# Changing a minibinder against Hyphomicrobium ADP-ribose pyrophosphatase

The target is ADP-ribose pyrophosphatase from Hyphomicrobium.

Target sequence: MPRDAHDEACPILHDTAHRTGPWPRAAASAVLFRGESVLLVERGSDPDAGHWSLPGGTIEAGETAEEAARREAHEETGLYGHMEGLAGVYDVIDRDDNGNVVLHYVIACYFGSAVDGQPRPASDVRQAEFVALDKLQDLRLTNGTRCVIEKAWQLLAADVAQAVAKASERE

Starting minibinder: SRARRIADDYVANSSKLFLLMKIFPDFAKLGNPEFQRLFARLKASKDPEERKELMAQMIDIISEASQ

Co-folded model of the target and the binder:
């Protein structure tokens, strides 16, 4: 299969200047809900310009993956998140025409809810918005982003159902 | 109670509140008359404290039915 069929934007990272390795690298992202909407960012720099992704970025030395997800959400949108749990661990791998790995992130995706307030785009983010879940198909999302959002929503719904089921337990 | 603590937390979290409100219609359709009356009253209530109390009572009914 031709390499150019896989020439997609990096889905959860805003910093493409660091494609020189070493690979793999650890990153974290945040799926932050408000009502029936999710916090997304539009990337402003080529080649990802116009693509929407989750807030996220590289894990810095000394922080946990959850701390990185929270920090990146705040840096890119001005909002903190109350994390409920891990949605999953996902790989983003990009290869050149010779099949060599030119990018590989291992991404820990956390989910939860955003604190109150209006998102404010910052850094290389062009826009930051809460997008209704039933309007995700109207955006050019980075590969895998929709699936992660859907998984996170299912996990939150399961947490709600479980909490209700346990409400009568003696304390 | 645990039901009241859940109700308080979820009123403050709009996504959890949305998901909780989505569960209640399914239980109302199961035909429990007390639950149906509570749900109708919840939909009409604009008092935050009454809404919390109604939600807690509805959660208690769901929890009892699942035992």
């Amino acid at each position: 299969m031709p390499r150019d069929a896989h020439d997609e934007a990096c889905p959860i990272l805003h910093d493409t200047a660091h494609r020189t390795g070493p690979w793999p690298r650890a990153a974290a992202s945040a799926v932050l809900f408000r009502g029936e909407s999710v916090l997304l960012v539009e990337r402003g720099s080529d080649p990802d310009a116009g693509h929407w992704s989750l807030p996220g970025g590289t894990i810095e030395a000394g922080e946990t993956a959850e701390e990185a997800a929270r920090r990146e959400a705040h840096e890119e949108t001005g909002l903190y998140g109350h994390m409920e749990g891990l949605a999953g661990v996902y790989d983003v791998i990009d290869r050149d025409d010779n099949g060599n790995v030119v990018l590989h992130y291992v991404i820990a995706c956390y989910f939860g809810s955003a604190v109150d307030g209006q998102p404010r785009p910052a850094s290389d983010v062009r826009q930051a918005e809460f997008v209704a879940l039933d309007k995700l198909q109207d955006l050019r999302l980075t590969n895998g982003t929709r699936c992660v959002i859907e998984k996170a929503w299912q996990l939150l719904a399961a947490d709600v159902a479980q909490a209700v089921a346990k409400a009568s337990e003696r304390e | 109670s645990r039901a009241r603590r859940i109700a308080d937390d979820y009123v403050a979290n709009s996504s959890k509140l949305f998901l909780l409100m989505k569960i209640f219609p399914d239980f109302a359709k199961l035909g429990n008359p007390e639950f149906q009356r509570l749900f109708a009253r919840l939909k009409a209530s604009k008092d935050p404290e009454e809404r919390k109390e109604l939600m807690a009572q509805m959660i208690d009914i769901i929890s009892e039915a699942s035992q």

All structures and binding effects here are computed rather than measured, and they may be mistaken.

## 1. What do Leu17→Thr and Leu30→Gln do to the starting binder?

Predicted affinity is much higher. Neither helix 2 position contacts the target steadily, before or after, but binder Ser63 gains hydrogen bonds to the backbone of target Ala165, Ala167 and Ser168. The benefit may be indirect, through how the binder's helices settle. This becomes the parent sequence, the best design so far, on which the next changes are made and judged.

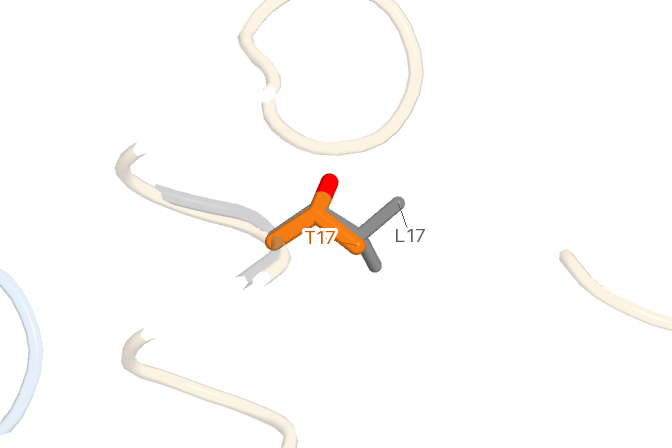
Leu17→Thr, with the old side chain gray and the new one orange; target residues, blue in these close-ups, are too distant to appear here. Here and below, any dashes link polar atoms that lie close in one sampled model; the text goes by what most predictions agree on, which may be fewer bonds.

## 2. How does the binder fare with Arg5→Phe and Lys16→Gln?

The pair is predicted to be strongly deleterious, and the binder cannot be placed reliably on the target. In the parent, Arg5 forms a salt bridge with target Glu171, while Lys16 forms one with target Glu84 and lies against Leu156 and Val160. Losing both positive charges is a plausible cause. The parent stays.

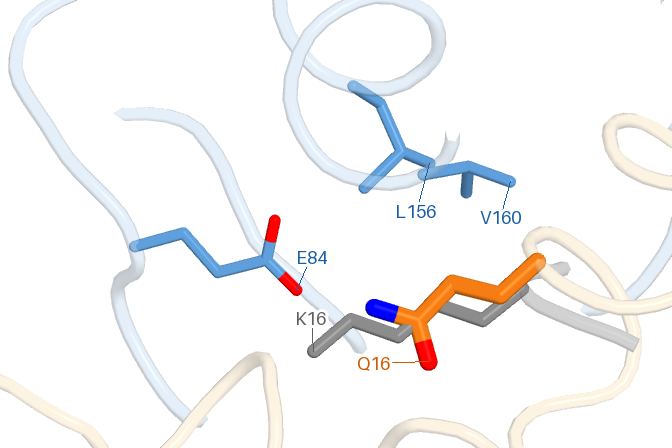
Lys16→Gln beside target Glu84, Leu156 and Val160.

## 3. What follows from Leu19→Ile and Ser63→Tyr?

This variant ranks worse and is dropped. Binder Ile19 meets the same target residues as leucine: Trp153, Leu156, Ala157 and Val160. On helix 4, Tyr63 gives up serine's hydrogen bonds to the backbone of target Ala165, Ala167 and Ser168, instead touching Lys166 and bonding backbone to backbone with Val164. The ring may be too bulky there.

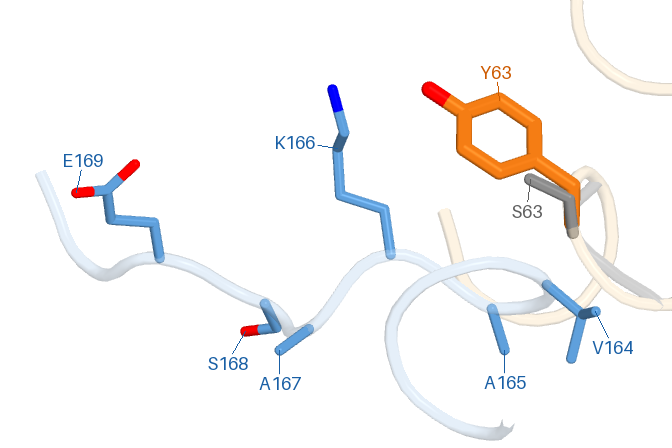
Ser63→Tyr beside target Val164 through Glu169.

## 4. What is the effect of Ala3→Gly and Leu19→Asp?

They are predicted to impair binding severely, leaving no trustworthy bound arrangement. Binder Ala3 only grazes target Ala167, but Leu19 sits against the nonpolar patch of target Trp153, Leu156, Ala157 and Val160. A charge would be costly to bury there, and glycine may also loosen helix 1. Neither change is kept.

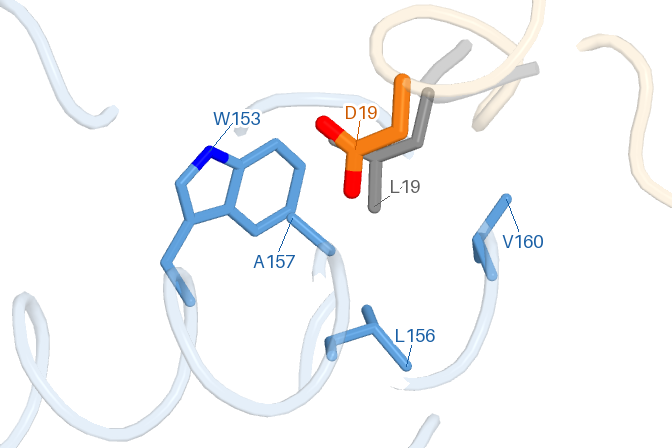
Leu19→Asp, laid onto the parent's pose, with target Trp153, Leu156, Ala157 and Val160.

## 5. Where do Phe18→Ala and Asp60→Gln lead?

Together they are predicted to be beneficial, and both enter the parent sequence. Binder Ala18 still touches target Glu36 but no longer reaches Trp153, and Gln60 trades a hydrogen bond with target Ser168 for a light touch. Elsewhere, binder Arg2 and Lys22 gain salt bridges with target Glu171 and Glu36, and Leu20 reaches Val160. Removing a bulky ring and a negative charge may let the binder seat better.

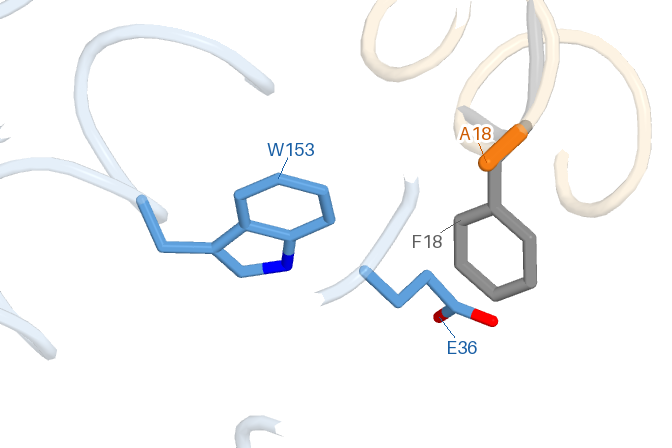
Phe18→Ala beside target Glu36 and Trp153.

## 6. What comes of Ala12→Arg and Asn32→His?

The pair is predicted to be neutral. Binder position 12, in helix 1, and position 32, in a loop, have no lasting target contact in either version, which probably explains the tolerance. The parent is unchanged.

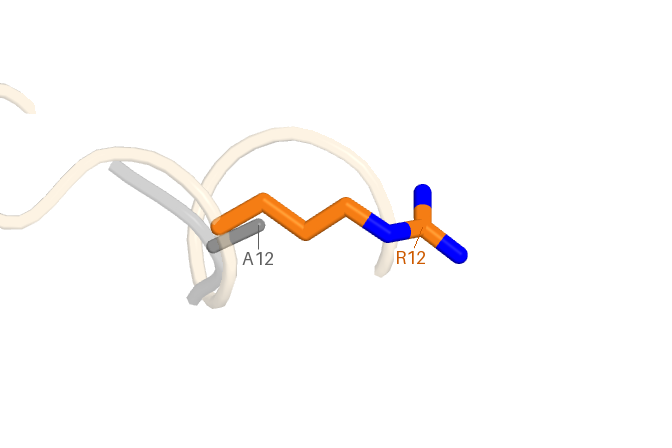
Ala12→Arg, with no target residue near enough to draw.

## 7. How do Ser14→Leu and Ser63→Asn compare with the parent?

Predicted affinity is far lower, so both are discarded. Binder Ser14 hydrogen-bonds to the backbone of target Gly35, whereas leucine merely brushes that loop. Asn63 keeps bonds to the backbone of target Ala165 and Ser168 but loses those to the Ala167 backbone and the Ser168 side chain. Both sites seem suited to a small hydroxyl group.

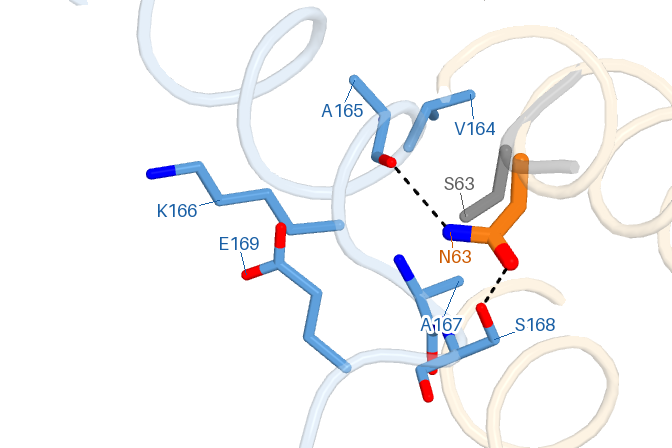
Ser63→Asn beside target Val164 through Glu169.

## 8. What happens with Lys22→Arg and Ile59→Val?

The design ranks worse, and the parent stays. Binder Arg22 preserves the salt bridge to target Glu36, and Val59 still rests on target Val164. Binder Arg2 loses its bridge to target Glu171, but the contacts at the changed positions offer no clear explanation.

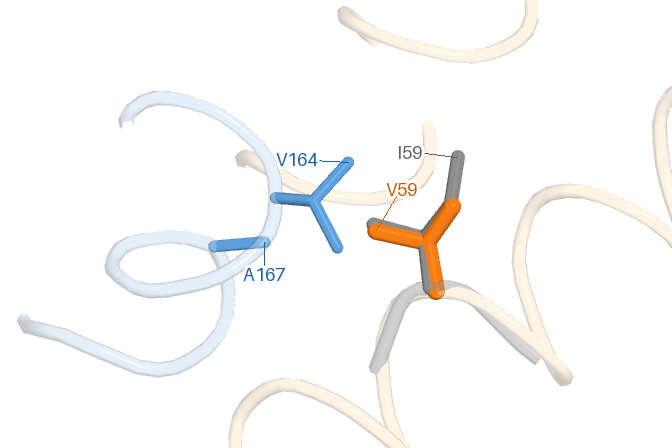
Ile59→Val beside target Val164 and Ala167.

## 9. What do Ile6→Phe and Glu64→Leu bring?

They are predicted to be very harmful and are not kept. Binder Phe6 adds target Val164 to isoleucine's contacts with Ala163 and Ala167, while position 64 skims target Ser168 either way. However, binder Arg2 loses its bonds to target Glu171 and the Lys166 backbone. The larger ring may displace the start of helix 1.

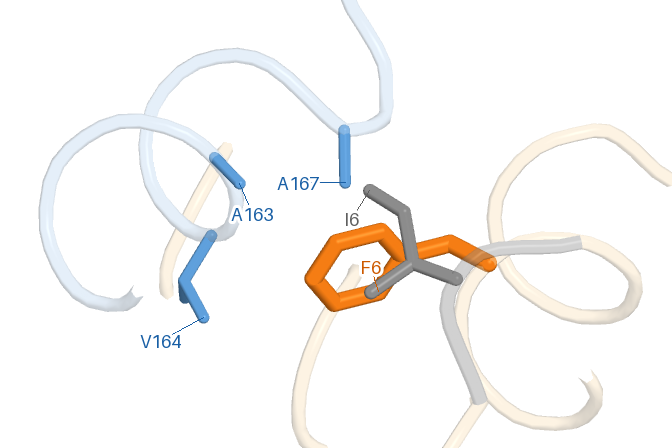
Ile6→Phe beside target Ala163, Val164 and Ala167.

## 10. How does the binder respond to Lys16→Ser and Glu64→Lys?

It ranks far worse, leaving the parent in place. Binder Ser16 loses the salt bridge to target Glu84 and the contact with Leu156, and hardly reaches Val160. Lys64 remains peripheral, and binder Arg2 again loses target Lys166 and Glu171. Lysine's long chain and charged tip probably both matter at position 16.

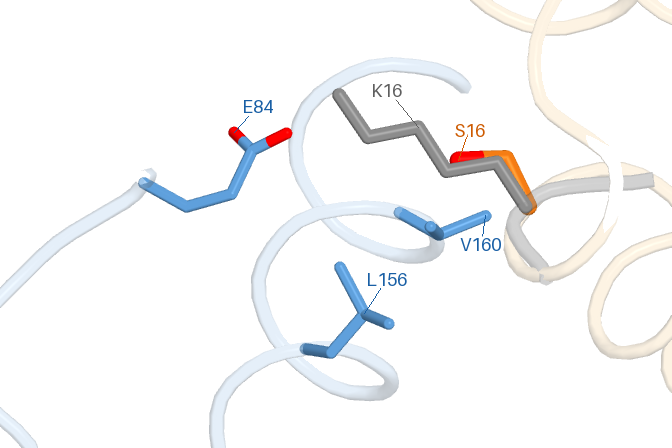
Lys16→Ser beside target Glu84, Leu156 and Val160.

## 11. What results from Leu20→Phe and Ile23→Lys?

Predicted affinity is sharply lower, and the variant is set aside. Binder position 20 moves its contact from target Val160 to Val164, and Lys23 only grazes target Ala161, where isoleucine packed. Binder Ser63 also loses bonds to the backbone of target Ala165 and Ala167. Added bulk and charge seem a poor match for this nonpolar helix face.

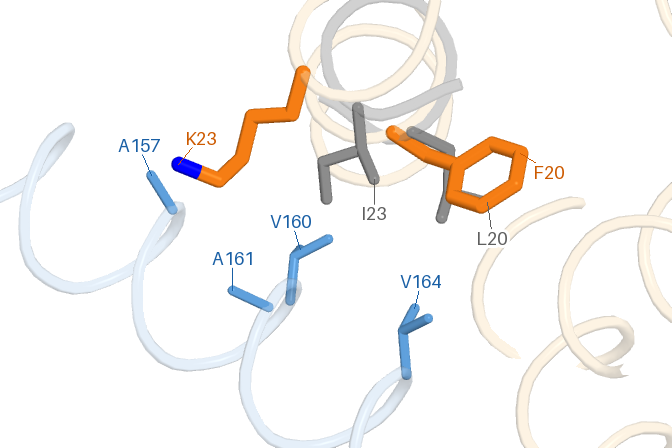
Leu20→Phe and Ile23→Lys beside target Ala157, Val160, Ala161 and Val164.

## 12. What about Leu19→Ala and Ile62→Lys?

These are predicted to impair binding, so the parent stays. Binder Ala19 keeps target Ala157 and Val160 but falls short of Trp153 and Leu156, and neighboring Ser15 and Lys16 lose their hold on Trp153 and Leu156 respectively. Binder Lys62 still touches target Val164. An underfilled nonpolar patch is a likely contributor.

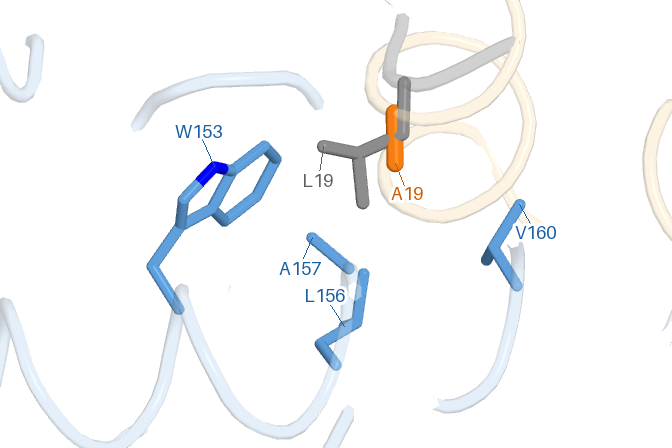
Leu19→Ala beside target Trp153, Leu156, Ala157 and Val160.

## 13. What is the outcome of Tyr10→Phe and Ser66→Ala?

The pair is predicted to be harmless, without a gain, and is not carried forward. Binder Phe10 lies on target Val160 as tyrosine does, and position 66 stays in faint contact with target Ala165. Neither hydroxyl appears essential, even though binder Leu20 slips off target Val160.

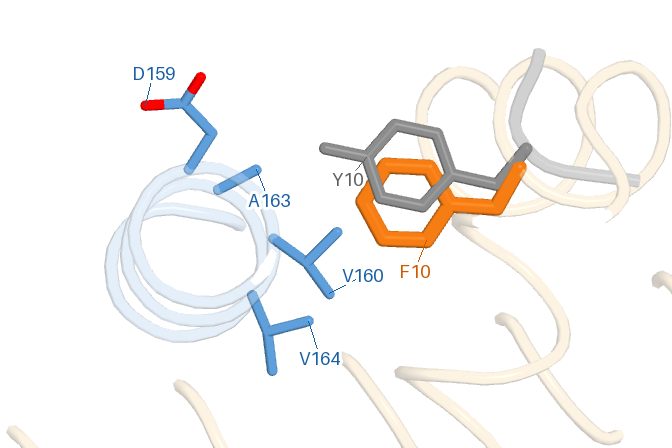
Tyr10→Phe beside target Asp159, Val160, Ala163 and Val164.

## 14. How do Ala3→Glu and Ser14→Thr affect the design?

They are predicted to be highly deleterious, and both are dropped. Binder Glu3 gains packing against target Ala167 and a hydrogen bond to Ser168, and Thr14 keeps the bond to the target's Gly35 backbone. Binder Asn13 loses target Ser113 and Leu20 loses Val160, but the contacts do not readily explain so large a decline.

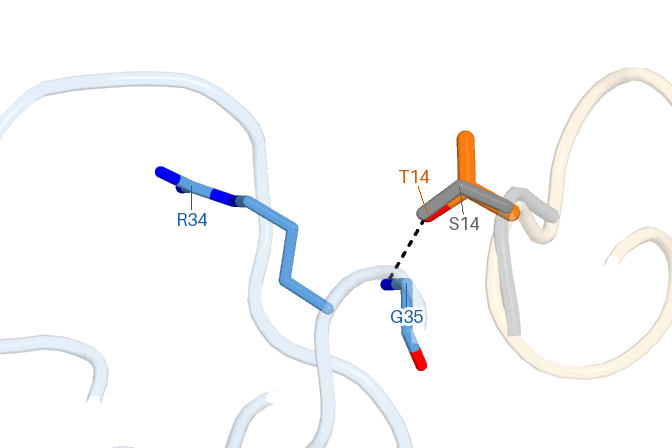
Ser14→Thr beside target Arg34 and Gly35.

## 15. What happens with Pro25→Ser and Phe35→Ala?

They are predicted to improve binding, and both join the parent sequence. These binder positions, in helices 2 and 3, make no steady target contact before or after. Binder Ile23 gains target Val160 and Ser63 bonds to the target's Val164 backbone, while Lys22 loses its bridge to target Glu36. A subtle adjustment of the binder's fold may be responsible.

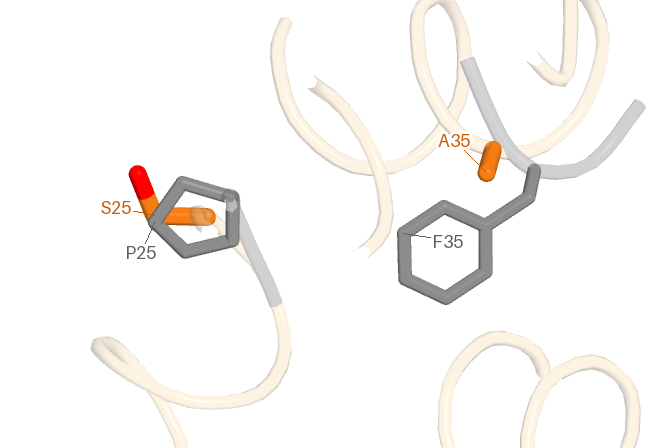
Pro25→Ser and Phe35→Ala, with no target residue near enough to draw.

## 16. Where do Ser63→Ile and Glu64→Gln leave the binder?

It ranks much worse, so the parent stays. Binder Ile63 still touches target Ala167 and Ser168 but loses all of serine's hydrogen bonds, and Gln64 has no steady contact. Binder Ile59 and Ile62 come off target Val164, and Ile6 off Ala163. This suggests that Ser63 helps hold helix 4 in place.

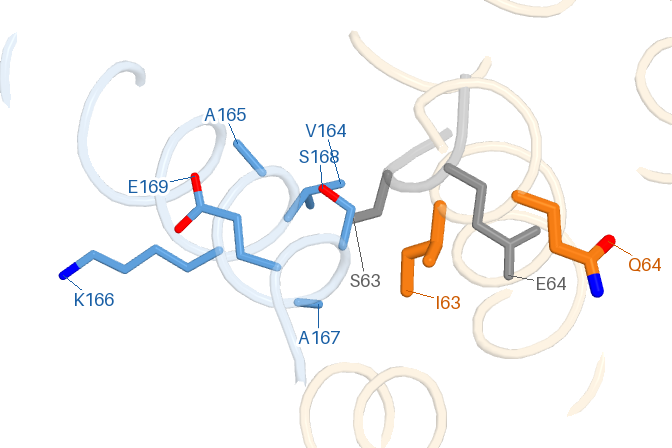
Ser63→Ile and Glu64→Gln beside target Val164 through Glu169.

## 17. What follows from Ile6→Ser and Lys16→Leu?

Predicted affinity is much lower, and neither change is kept. Binder Ser6 loses target Ala163 and Ala167, while Leu16 retains Leu156 but loses Val160 and the Glu84 salt bridge. The binder shifts, with Arg2 moving to target Glu84 and Asp159. The original side chains probably help fix its orientation.

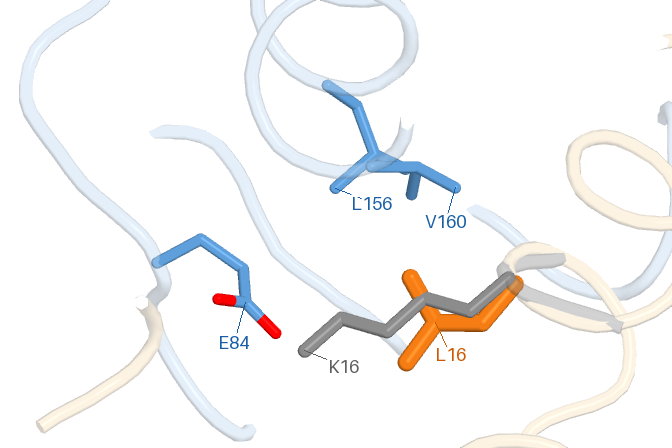
Lys16→Leu beside target Glu84, Leu156 and Val160.

## 18. What do Arg2→Asn and Ile59→Leu do?

The pair is predicted to be harmful, and the parent stays. Binder Asn2 keeps arginine's contacts with target Lys166 and Ala167, and Leu59 reaches Ala167 as well as Val164. However, binder Ile23 loses target Val160 and Ala161, and Ile62 loses Val164. Leucine's different shape may disturb the neighboring packing.

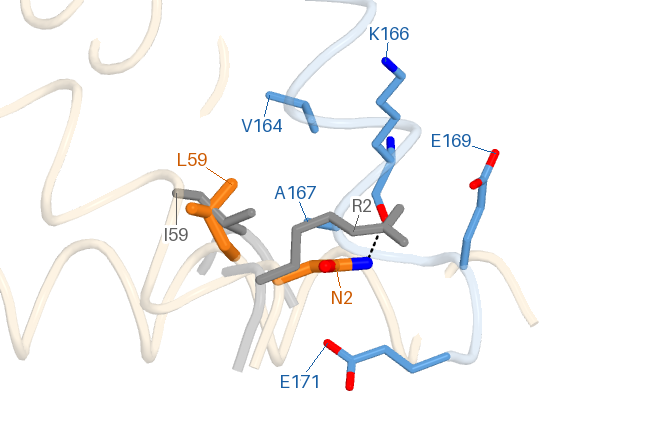
Arg2→Asn and Ile59→Leu beside target Val164, Lys166, Ala167, Glu169 and Glu171.

## Which design ranks best, and what does this target want?

The design from round 15 ranks best, far above the start, with a confidently predicted interface. It carries Leu17→Thr, Phe18→Ala, Pro25→Ser, Leu30→Gln, Phe35→Ala and Asp60→Gln.

Final sequence: SRARRIADDYVANSSKTALLMKIFSDFAKQGNPEAQRLFARLKASKDPEERKELMAQMIQIISEASQ

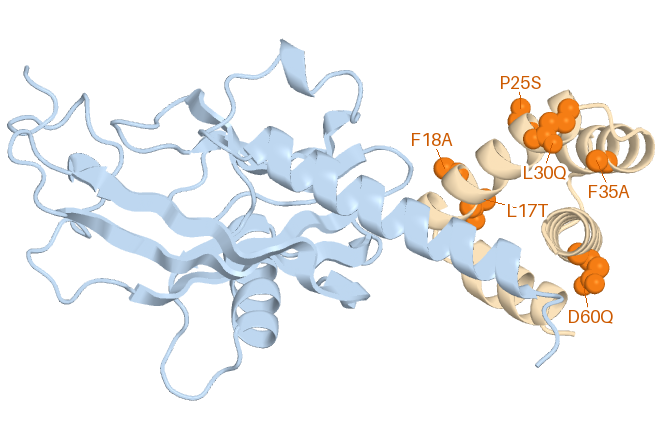
The final complex, with the target pale blue, the binder pale orange and side chains that differ from the start as orange spheres.

Because changes come in pairs, each position's role is an inference. The predictions favor medium-sized nonpolar side chains along the target helix from Trp153 to Ala167: binder Ile6, Leu19, Leu20, Ile23, Ile59 and Ile62, plus a tyrosine or phenylalanine ring at position 10.

Around that surface, they favor binder Lys16, which bridges to target Glu84 while lying across Leu156 and Val160, and Arg2 near target Lys166 and Ala167. Small serines suit the target's exposed backbone, with binder Ser14 and Ser15 at Gly35 and Ser63 along Val164, Ala165, Ala167 and Ser168. The predicted gains come from changes at the rim of the interface or away from it, with these anchors intact.

The predictions argue against charge in the nonpolar patch, shrinking or enlarging Ile6, reshaping Leu19 or Ile59, removing the charge of Lys16, and putting anything larger than serine at binder positions 14 and 63.